Q: A tryptophan sits near the end of the target's last helix, at one edge of the binding site. The target is an IclR-family transcriptional regulator from Verminephrobacter eiseniae, and the design is a 65-residue minibinder.

Target: MRRVTLGTRVPVQKTAVGLAYLAALPPEVLQSVLARIGVSASSRGAQRRRELESAVAQGKKRGYSIAAFMPGNEAVGRAFIGPDHQLYAMNISFEAREGSKTKDCKRFAQVLKDLIDAIQQAWGN

Starting binder: MKRKIKVGAFVKSDDDDDFYFESWGKVKNKKYREILLRYMRAAEEEFEKNPDDDFDFSDLFAELD

Predicted complex (target, then binder):
């Protein structure tokens, strides 16, 4: 049995979980959150915001997020609302395989959808 | 061969910081926490048994219900 520690947190802006959350936001809310992420007004900060916006837009188009920020690993993410009205997100992370990254992401994203649906059903949602 | 495939679950915390997710252990409702753990473990166990992309979840999740 895996125990979760109190210090285990993941940031919104660099994870499949965070990207899935941002992709689920209405456009006005998304812009407010992006402004509060605290990027500087410098050219580097503007570029970082554009990169984040692009990743979010791609996730909206696909219906799931991908985090390819760590060499050798990939993760897909999906966000959802539980019956307690809280926002949840789940991910599947896996070792990247040359030549099959897109296929792997798509398959794990479908598994993740099926898993979330089953959890929601068990929760009574 | 064992491909490292991990499942994570998180809940958004509005109280501490506007930009982090807490791990599933911070979910206050015990039933919700236990269901998350049970399904996550079942998925990871299926990944370990069949590391190829042809995972069979059609009956697995139904049996947990």
């Amino acid at each position: 049995m895996r125990r979760v520690t109190l210090g285990t947190r993941v940031p919104v802006q660099k994870t499949a979980v965070g990207l899935a959350y941002l992709a689920a936001l209405p456009p006005e809310v998304l812009q407010s959150v992006l402004a509060r992420i605290g990027v500087s007004a410098s050219s580097r900060g503007a570029q970082r915001r554009r990169e984040l916006e692009s990743a979010v837009a791609q996730g909206k188009k696909r219906g799931y997020s991908i985090a390819a920020f760590m060499p050798g690993n990939e993760a897909v993410g999906r966000a959802f609302i539980g019956p307690d009205h809280q926002l949840y997100a789940m991910n599947i992370s896996f070792e990247a395989r040359e030549g099959s990254k897109t296929k792997d992401c798509k398959r794990f994203a479908q598994v993740l959808k099926d898993l979330i649906d089953a959890i929601q059903q068990a929760w009574g949602n | 061969m064992k491909r490292k495939i991990k499942v994570g679950a998180f809940v958004k915390s509005d109280d501490d910081d506007d930009f982090y997710f807490e791990s599933w252990g911070k979910v206050k409702n015990k039933k919700y926490r236990e269901i998350l753990l049970r399904y996550m473990r079942a998925a990871e166990e299926e990944f370990e048994k069949n590391p190829d992309d042809d995972f069979d979840f059609s009956d697995l999740f139904a049996e947990l219900d």

How does the binder meet the site?

A: Its two strands pair with target strands, and its helices lie against that last helix, reaching the tryptophan, Trp123. All structures and binding effects here are computational judgments, not measurements. Each trial alters the binder and is compared with the reference, the best design so far.

Q: The first trial makes p.Lys12Asp and p.Leu36Gln. Lys12 rests on target Tyr21 and Leu87, and Leu36 on target Ile119 and Trp123. Harmful or helpful?

A: Harmful, by prediction. The binder shifts, Asp12 loses its Leu87 packing, and Gln36 moves to target Met90 and Leu115. Polar replacements probably suit these hydrophobic surfaces poorly.

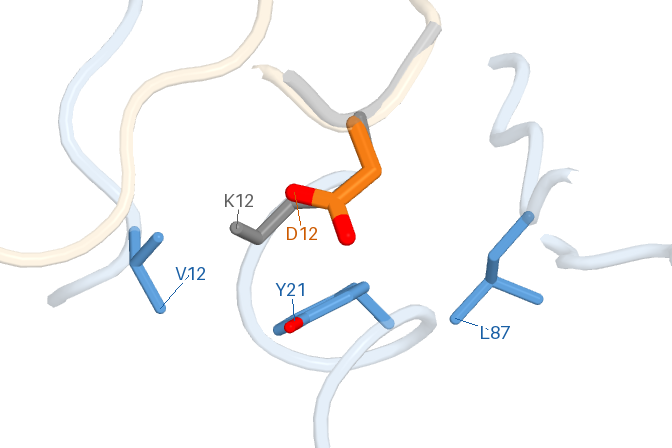
Binder p.Lys12Asp beside target Tyr21 and Leu87, with the old side chain gray, the new one orange and target residues blue. The close-ups each come from a single predicted structure, whose polar contacts are dashed; the text goes by what most predictions agree on, which may be fewer bonds.

Q: Next come p.Glu44Asp and p.Asp53Thr. Glu44 grazes target Arg2; Asp53 salt-bridges target Arg97 and touches Arg107. How do you classify the variant?

A: Neutral in predicted affinity. Asp44 loses contact, while Thr53 keeps a backbone hydrogen bond to Arg107. Binder Asp52 takes over the salt bridge, perhaps compensating.

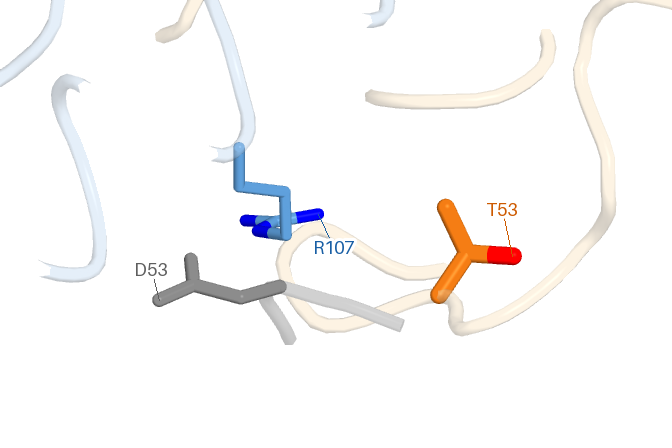
Binder p.Asp53Thr near target Arg107, with the old binder laid onto the new pose.

Q: With p.Ala9Asp and p.Leu37Gln, where Ala9 touches target Met90 and Leu37 has no lasting contact, is binding stronger or weaker?

A: Weaker, as modelled. The contacts are unchanged and don't explain it, though Asp9 against nonpolar Met90 could be costly.

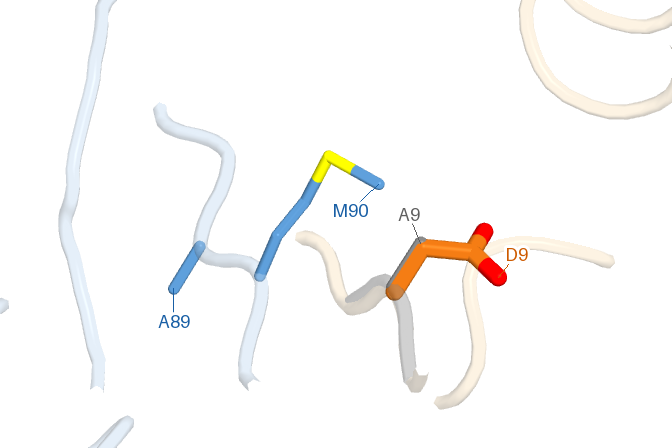
Binder p.Ala9Asp beside target Ala89 and Met90.

Q: Take p.Gly8Tyr and p.Trp24Met. Gly8 pairs its backbone with target Asn91, and Trp24 leans on target Val4. Do they help or harm?

A: They are predicted to harm. Tyr8 keeps the pairing and packs against Asn91; Met24 leaves Val4 and just brushes target Leu6. Crowding at position 8 or the lost tryptophan packing could be responsible.

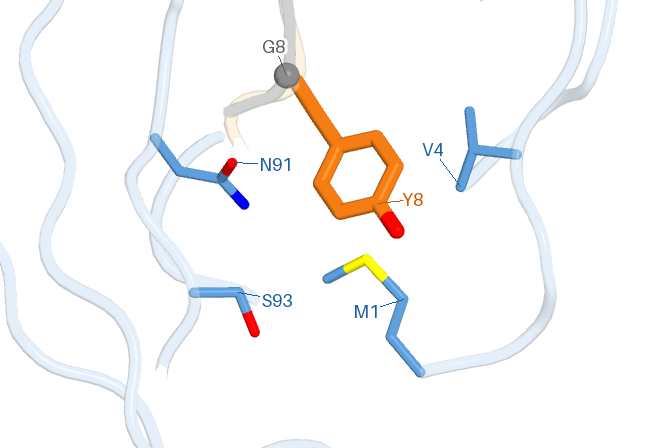
Binder p.Gly8Tyr among target Val4, Asn91 and Ser93.

Q: Now p.Phe10Met and p.Lys12Arg. Phe10 covers target Val10 and Val17, and Lys12 lies along target Tyr21 and Leu87. Which class is this?

A: Affinity-reducing, computationally. Met10 keeps both valines, and Arg12 hydrogen-bonds to Tyr21 but loses Leu87 packing. Binder Glu22 also loses its salt bridge to target Arg9. An aromatic ring may fill position 10 better.

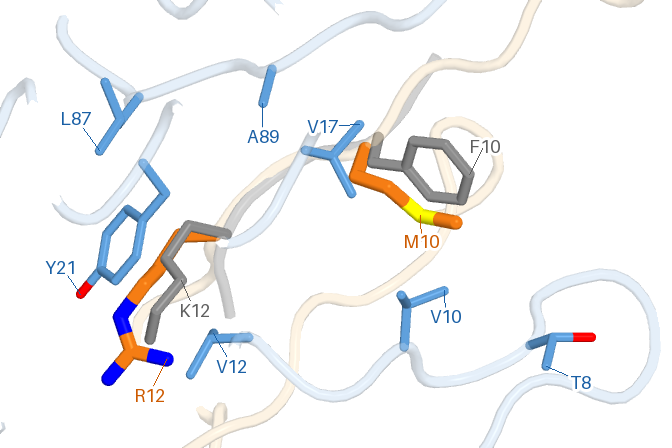
Binder p.Phe10Met and p.Lys12Arg with target Val10, Val17, Tyr21 and Leu87.

Q: What of p.Lys4Arg and p.Tyr39Phe? Lys4 touches target Glu95, and Tyr39 sits on target Leu115, Ala118, Ile119 and Ala122. Stronger or weaker?

A: Neither; predicted binding is equivalent. Arg4 adds a backbone hydrogen bond with Glu95. Phe39 keeps all of tyrosine's partners, suggesting the hydroxyl is dispensable.

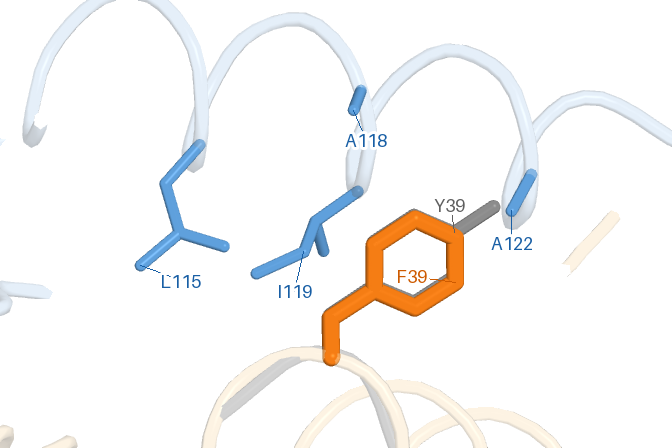
Binder p.Tyr39Phe against target Leu115, Ala118, Ile119 and Ala122.

Q: Are p.Lys4Asn and p.Leu36Trp helpful or harmful, given Lys4 on target Glu95 and Leu36 on target Ile119 and Trp123?

A: The prediction is harmful. Asn4 bonds to Glu95 as arginine does. Trp36 keeps leucine's partners and adds target Tyr88 and Met90, but may be too bulky here.

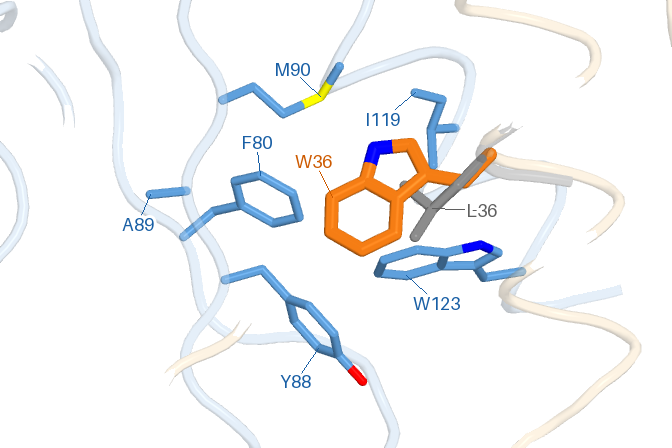
Binder p.Leu36Trp among target Tyr88, Met90, Ile119 and Trp123.

Q: Classify p.Asp53Asn with p.Phe57Ser. Asp53 engages target Arg97 and Arg107, and Phe57 touches target Val111.

A: Computed as neutral. Asn53 lets go, and binder Asp52 again picks up Arg97. Ser57 still touches Val111 and hydrogen-bonds to target Asp114, possibly offsetting the lost ring.

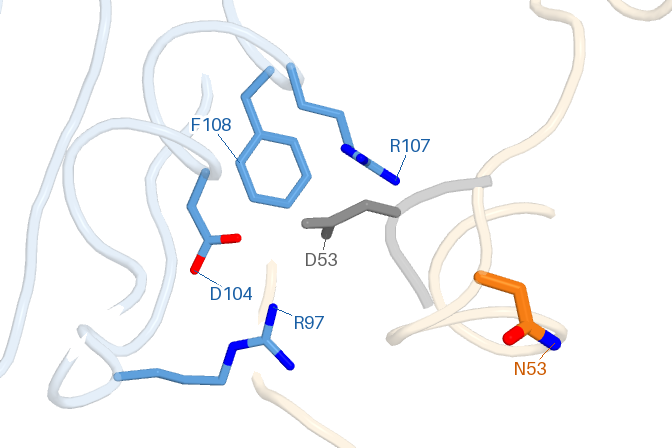
Binder p.Asp53Asn near target Arg97, Asp104 and Arg107.

Q: The next trial has p.Phe21Ile and p.Trp24Glu. Phe21 nestles among target Val12, Val17, Tyr21 and Ala89, and Trp24 touches target Val4. Is it the stronger binder?

A: The two are expected to bind alike. Ile21 keeps only its backbone pairing with target Val10, and Glu24 disengages. Neither ring seems essential, which casts some suspicion on the earlier p.Gly8Tyr.

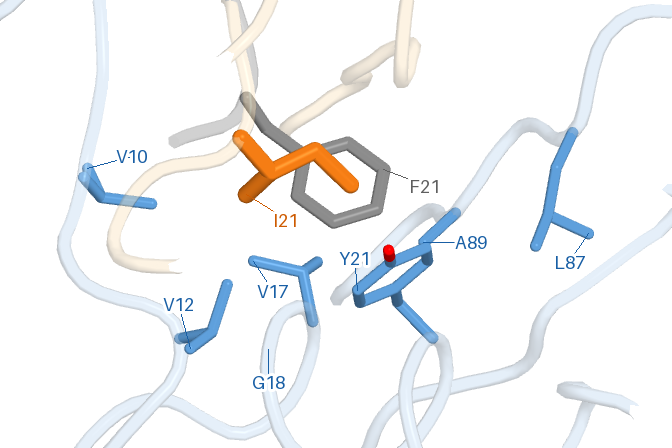
Binder p.Phe21Ile near target Val12, Val17, Tyr21 and Ala89.

Q: Consider p.Phe47Arg and p.Asp53Ala. Phe47 fits against target Ile92, Phe108 and Val111, and Asp53 meets target Arg97 and Arg107. Harmful or helpful?

A: Very harmful, in the prediction. Arg47 abandons that hydrophobic patch, and Ala53 only skims Arg107. Since position 53 tolerates other substitutions, exchanging the ring for a charge is the likelier cause.

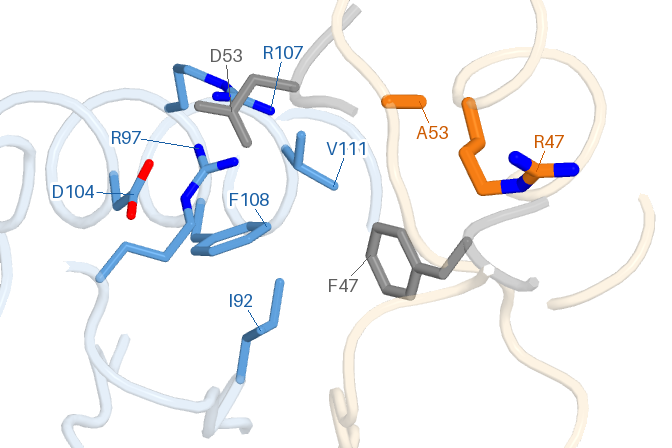
Binder p.Phe47Arg and p.Asp53Ala with target Ile92, Arg107, Phe108 and Val111.

Q: How do p.Arg41Glu and p.Phe55Ser classify? Arg41 has no stable partner, and Phe55 touches target Phe108.

A: Neutral for predicted affinity. Glu41 reaches target Val4, and Ser55 loses contact. That loop's hold on Phe108 appears expendable.

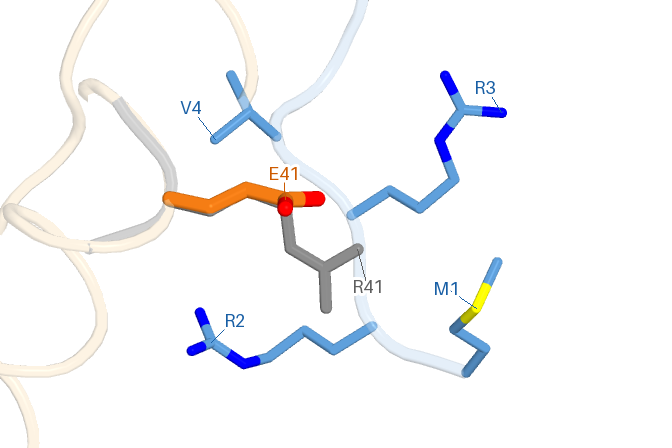
Binder p.Arg41Glu near target Arg2, Arg3 and Val4.

Q: Then p.Phe21Leu and p.Asp65Asn. Phe21 packs with target Val12, Val17, Tyr21 and Ala89, while Asp65 grazes target Ala122. Stronger or weaker?

A: A stronger binder, by prediction, so both substitutions enter the reference. Leu21 keeps Val12, Val17 and Tyr21, and Asn65 brushes target Gln121 and Ala122. Leucine may fit more comfortably than phenylalanine while reaching further than isoleucine, but removing the charge at 65 could also contribute.

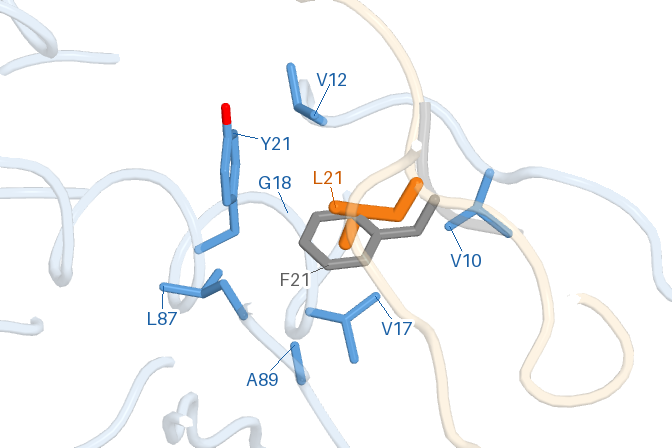
Binder p.Phe21Leu among target Val12, Val17, Tyr21 and Ala89.

Q: Do p.Phe19Gly and p.Gly25Glu help or harm? Phe19 rests on target Arg36 and Ile37, and Gly25 has no regular contact.

A: Neither; the computed effect is roughly neutral. Gly19 loses that packing but keeps its backbone pairing with target Val12, which may matter more. Glu25 hydrogen-bonds to the backbone of target Gly7.

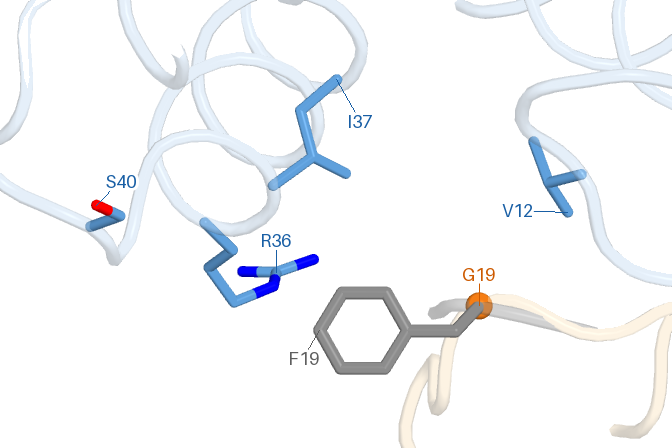
Binder p.Phe19Gly near target Val12, Arg36 and Ile37.

Q: Classify p.Lys6Arg with p.Tyr32Arg. Lys6 pairs its backbone with target Ser93, and Tyr32 touches target Pro83, Asp84 and Trp123.

A: Neutral, as modelled. Arg32 keeps those partners and salt-bridges Asp84. Arg6 keeps its pairing but approaches target Arg3, so attraction and repulsion may cancel.

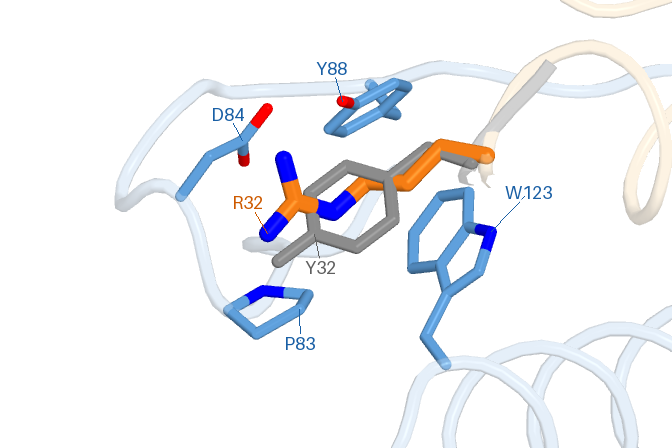
Binder p.Tyr32Arg beside target Pro83, Asp84 and Trp123.

Q: Next are p.Val7Gly and p.Phe19Tyr. Val7 lightly touches target Met90, Asn91, Ile92 and Leu115; Phe19 lies on target Arg36 and Ile37. Stronger or weaker?

A: Predicted weaker. Gly7 loses Met90 and Leu115, while Tyr19 keeps Ile37 and hydrogen-bonds to Arg36's backbone. Position 19 tolerates even glycine, so a loosened strand at 7 is the more plausible cause.

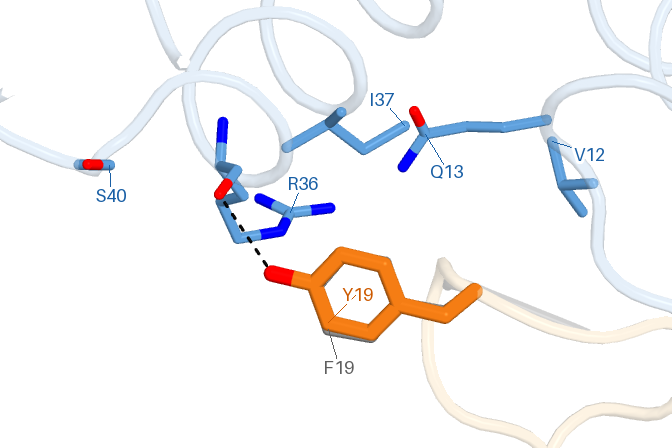
Binder p.Phe19Tyr beside target Val12, Arg36 and Ile37.

Q: What about p.Phe10Tyr and p.Ala43Leu? Phe10 covers target Val10 and Val17, and Ala43 touches target Leu115. Harmful or helpful?

A: Helpful, by prediction, and both join the reference. Tyr10 preserves the ring's contacts, while Leu43 spans target Val111 and Leu115. Fuller hydrophobic packing is a plausible reason, though neither substitution is isolated.

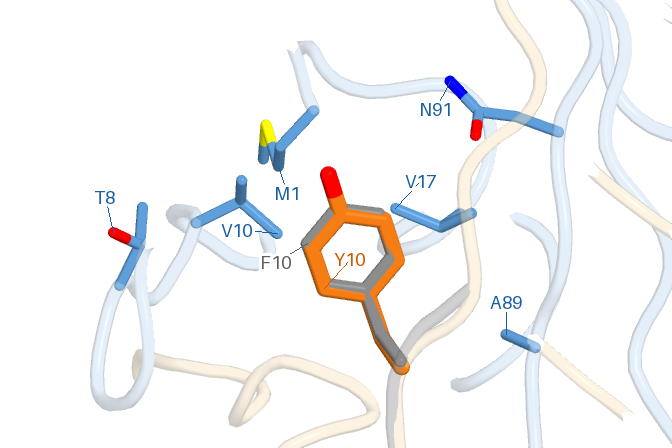
Binder p.Phe10Tyr among target Thr8, Val10, Val17 and Asn91.

Q: How would you class p.Lys12Phe with p.Leu36Val? Lys12 touches target Tyr21 and pairs its backbone with target Leu87; Leu36 meets target Ile119 and Trp123.

A: Strongly affinity-reducing, in the model. Phe12 keeps Tyr21 but loses the pairing, and Val36 keeps only Ile119. Binder Tyr32 also loses its hydrogen bond to Trp123. A frayed strand and a shortened side chain may both count.

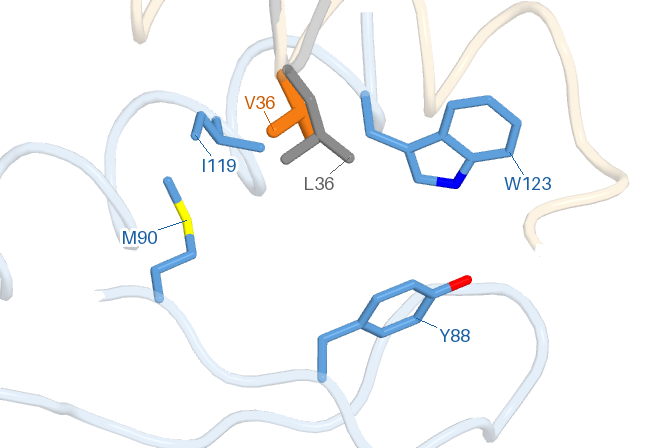
Binder p.Leu36Val near target Ile119 and Trp123.

Q: Take p.Arg3Asn and p.Ser23Asp. Arg3 salt-bridges target Asp104 and touches target Arg97 and Phe108; Ser23 hydrogen-bonds with target Thr8. Stronger or weaker?

A: Neither; expected binding is equivalent. Asp23 keeps the backbone pairing with Thr8. Asn3 disengages, perhaps cheaply because repulsion from Arg97 disappears along with the salt bridge.

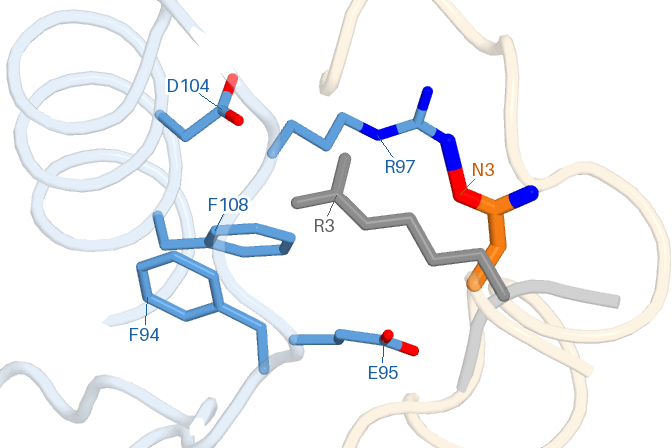
Binder p.Arg3Asn near target Arg97, Asp104 and Phe108.

Q: Which design is best overall?

A: The one carrying p.Phe10Tyr, p.Phe21Leu, p.Ala43Leu and p.Asp65Asn. It is predicted to bind far better than the start, with a confidently modelled interface.

Final binder: MKRKIKVGAYVKSDDDDDFYLESWGKVKNKKYREILLRYMRALEEEFEKNPDDDFDFSDLFAELN

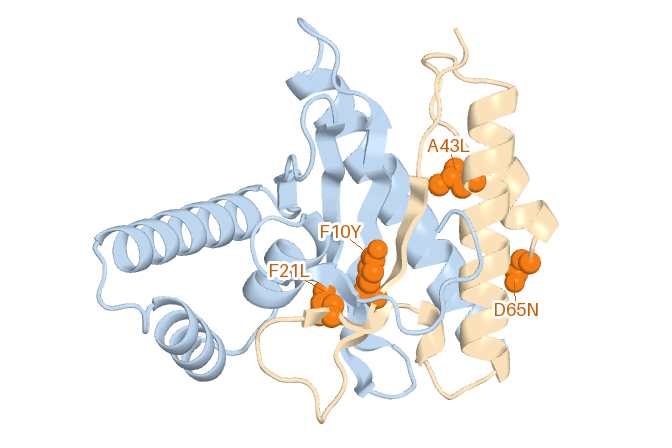
The final complex, with the target pale blue, the binder pale orange and side chains differing from the start as orange spheres.

Q: What does this target want from a binder?

A: The predictions favor intact backbone pairing, from binder residues 6 to 12 along target Ser93 to Leu87, and from 19 to 23 along target Val12 to Thr8. Around target Val17 they favor an aromatic ring at binder 10 and leucine at 21. Along the target's last helix they favor hydrophobic binder residues: Leu36 by Ile119 and Trp123, a ring at 39, Leu43 over Val111 and Leu115, and Phe47 on Phe108.

Substitutions come in pairs, so individual blame is uncertain. Still, every variant replacing binder Lys12 or Leu36 fares worse, and the predictions discourage glycine at 7, bulk at 8 and charge at 9 or 47. Individual salt bridges at the rim appear replaceable, so the predictions favor securing the paired strands and hydrophobic fit first.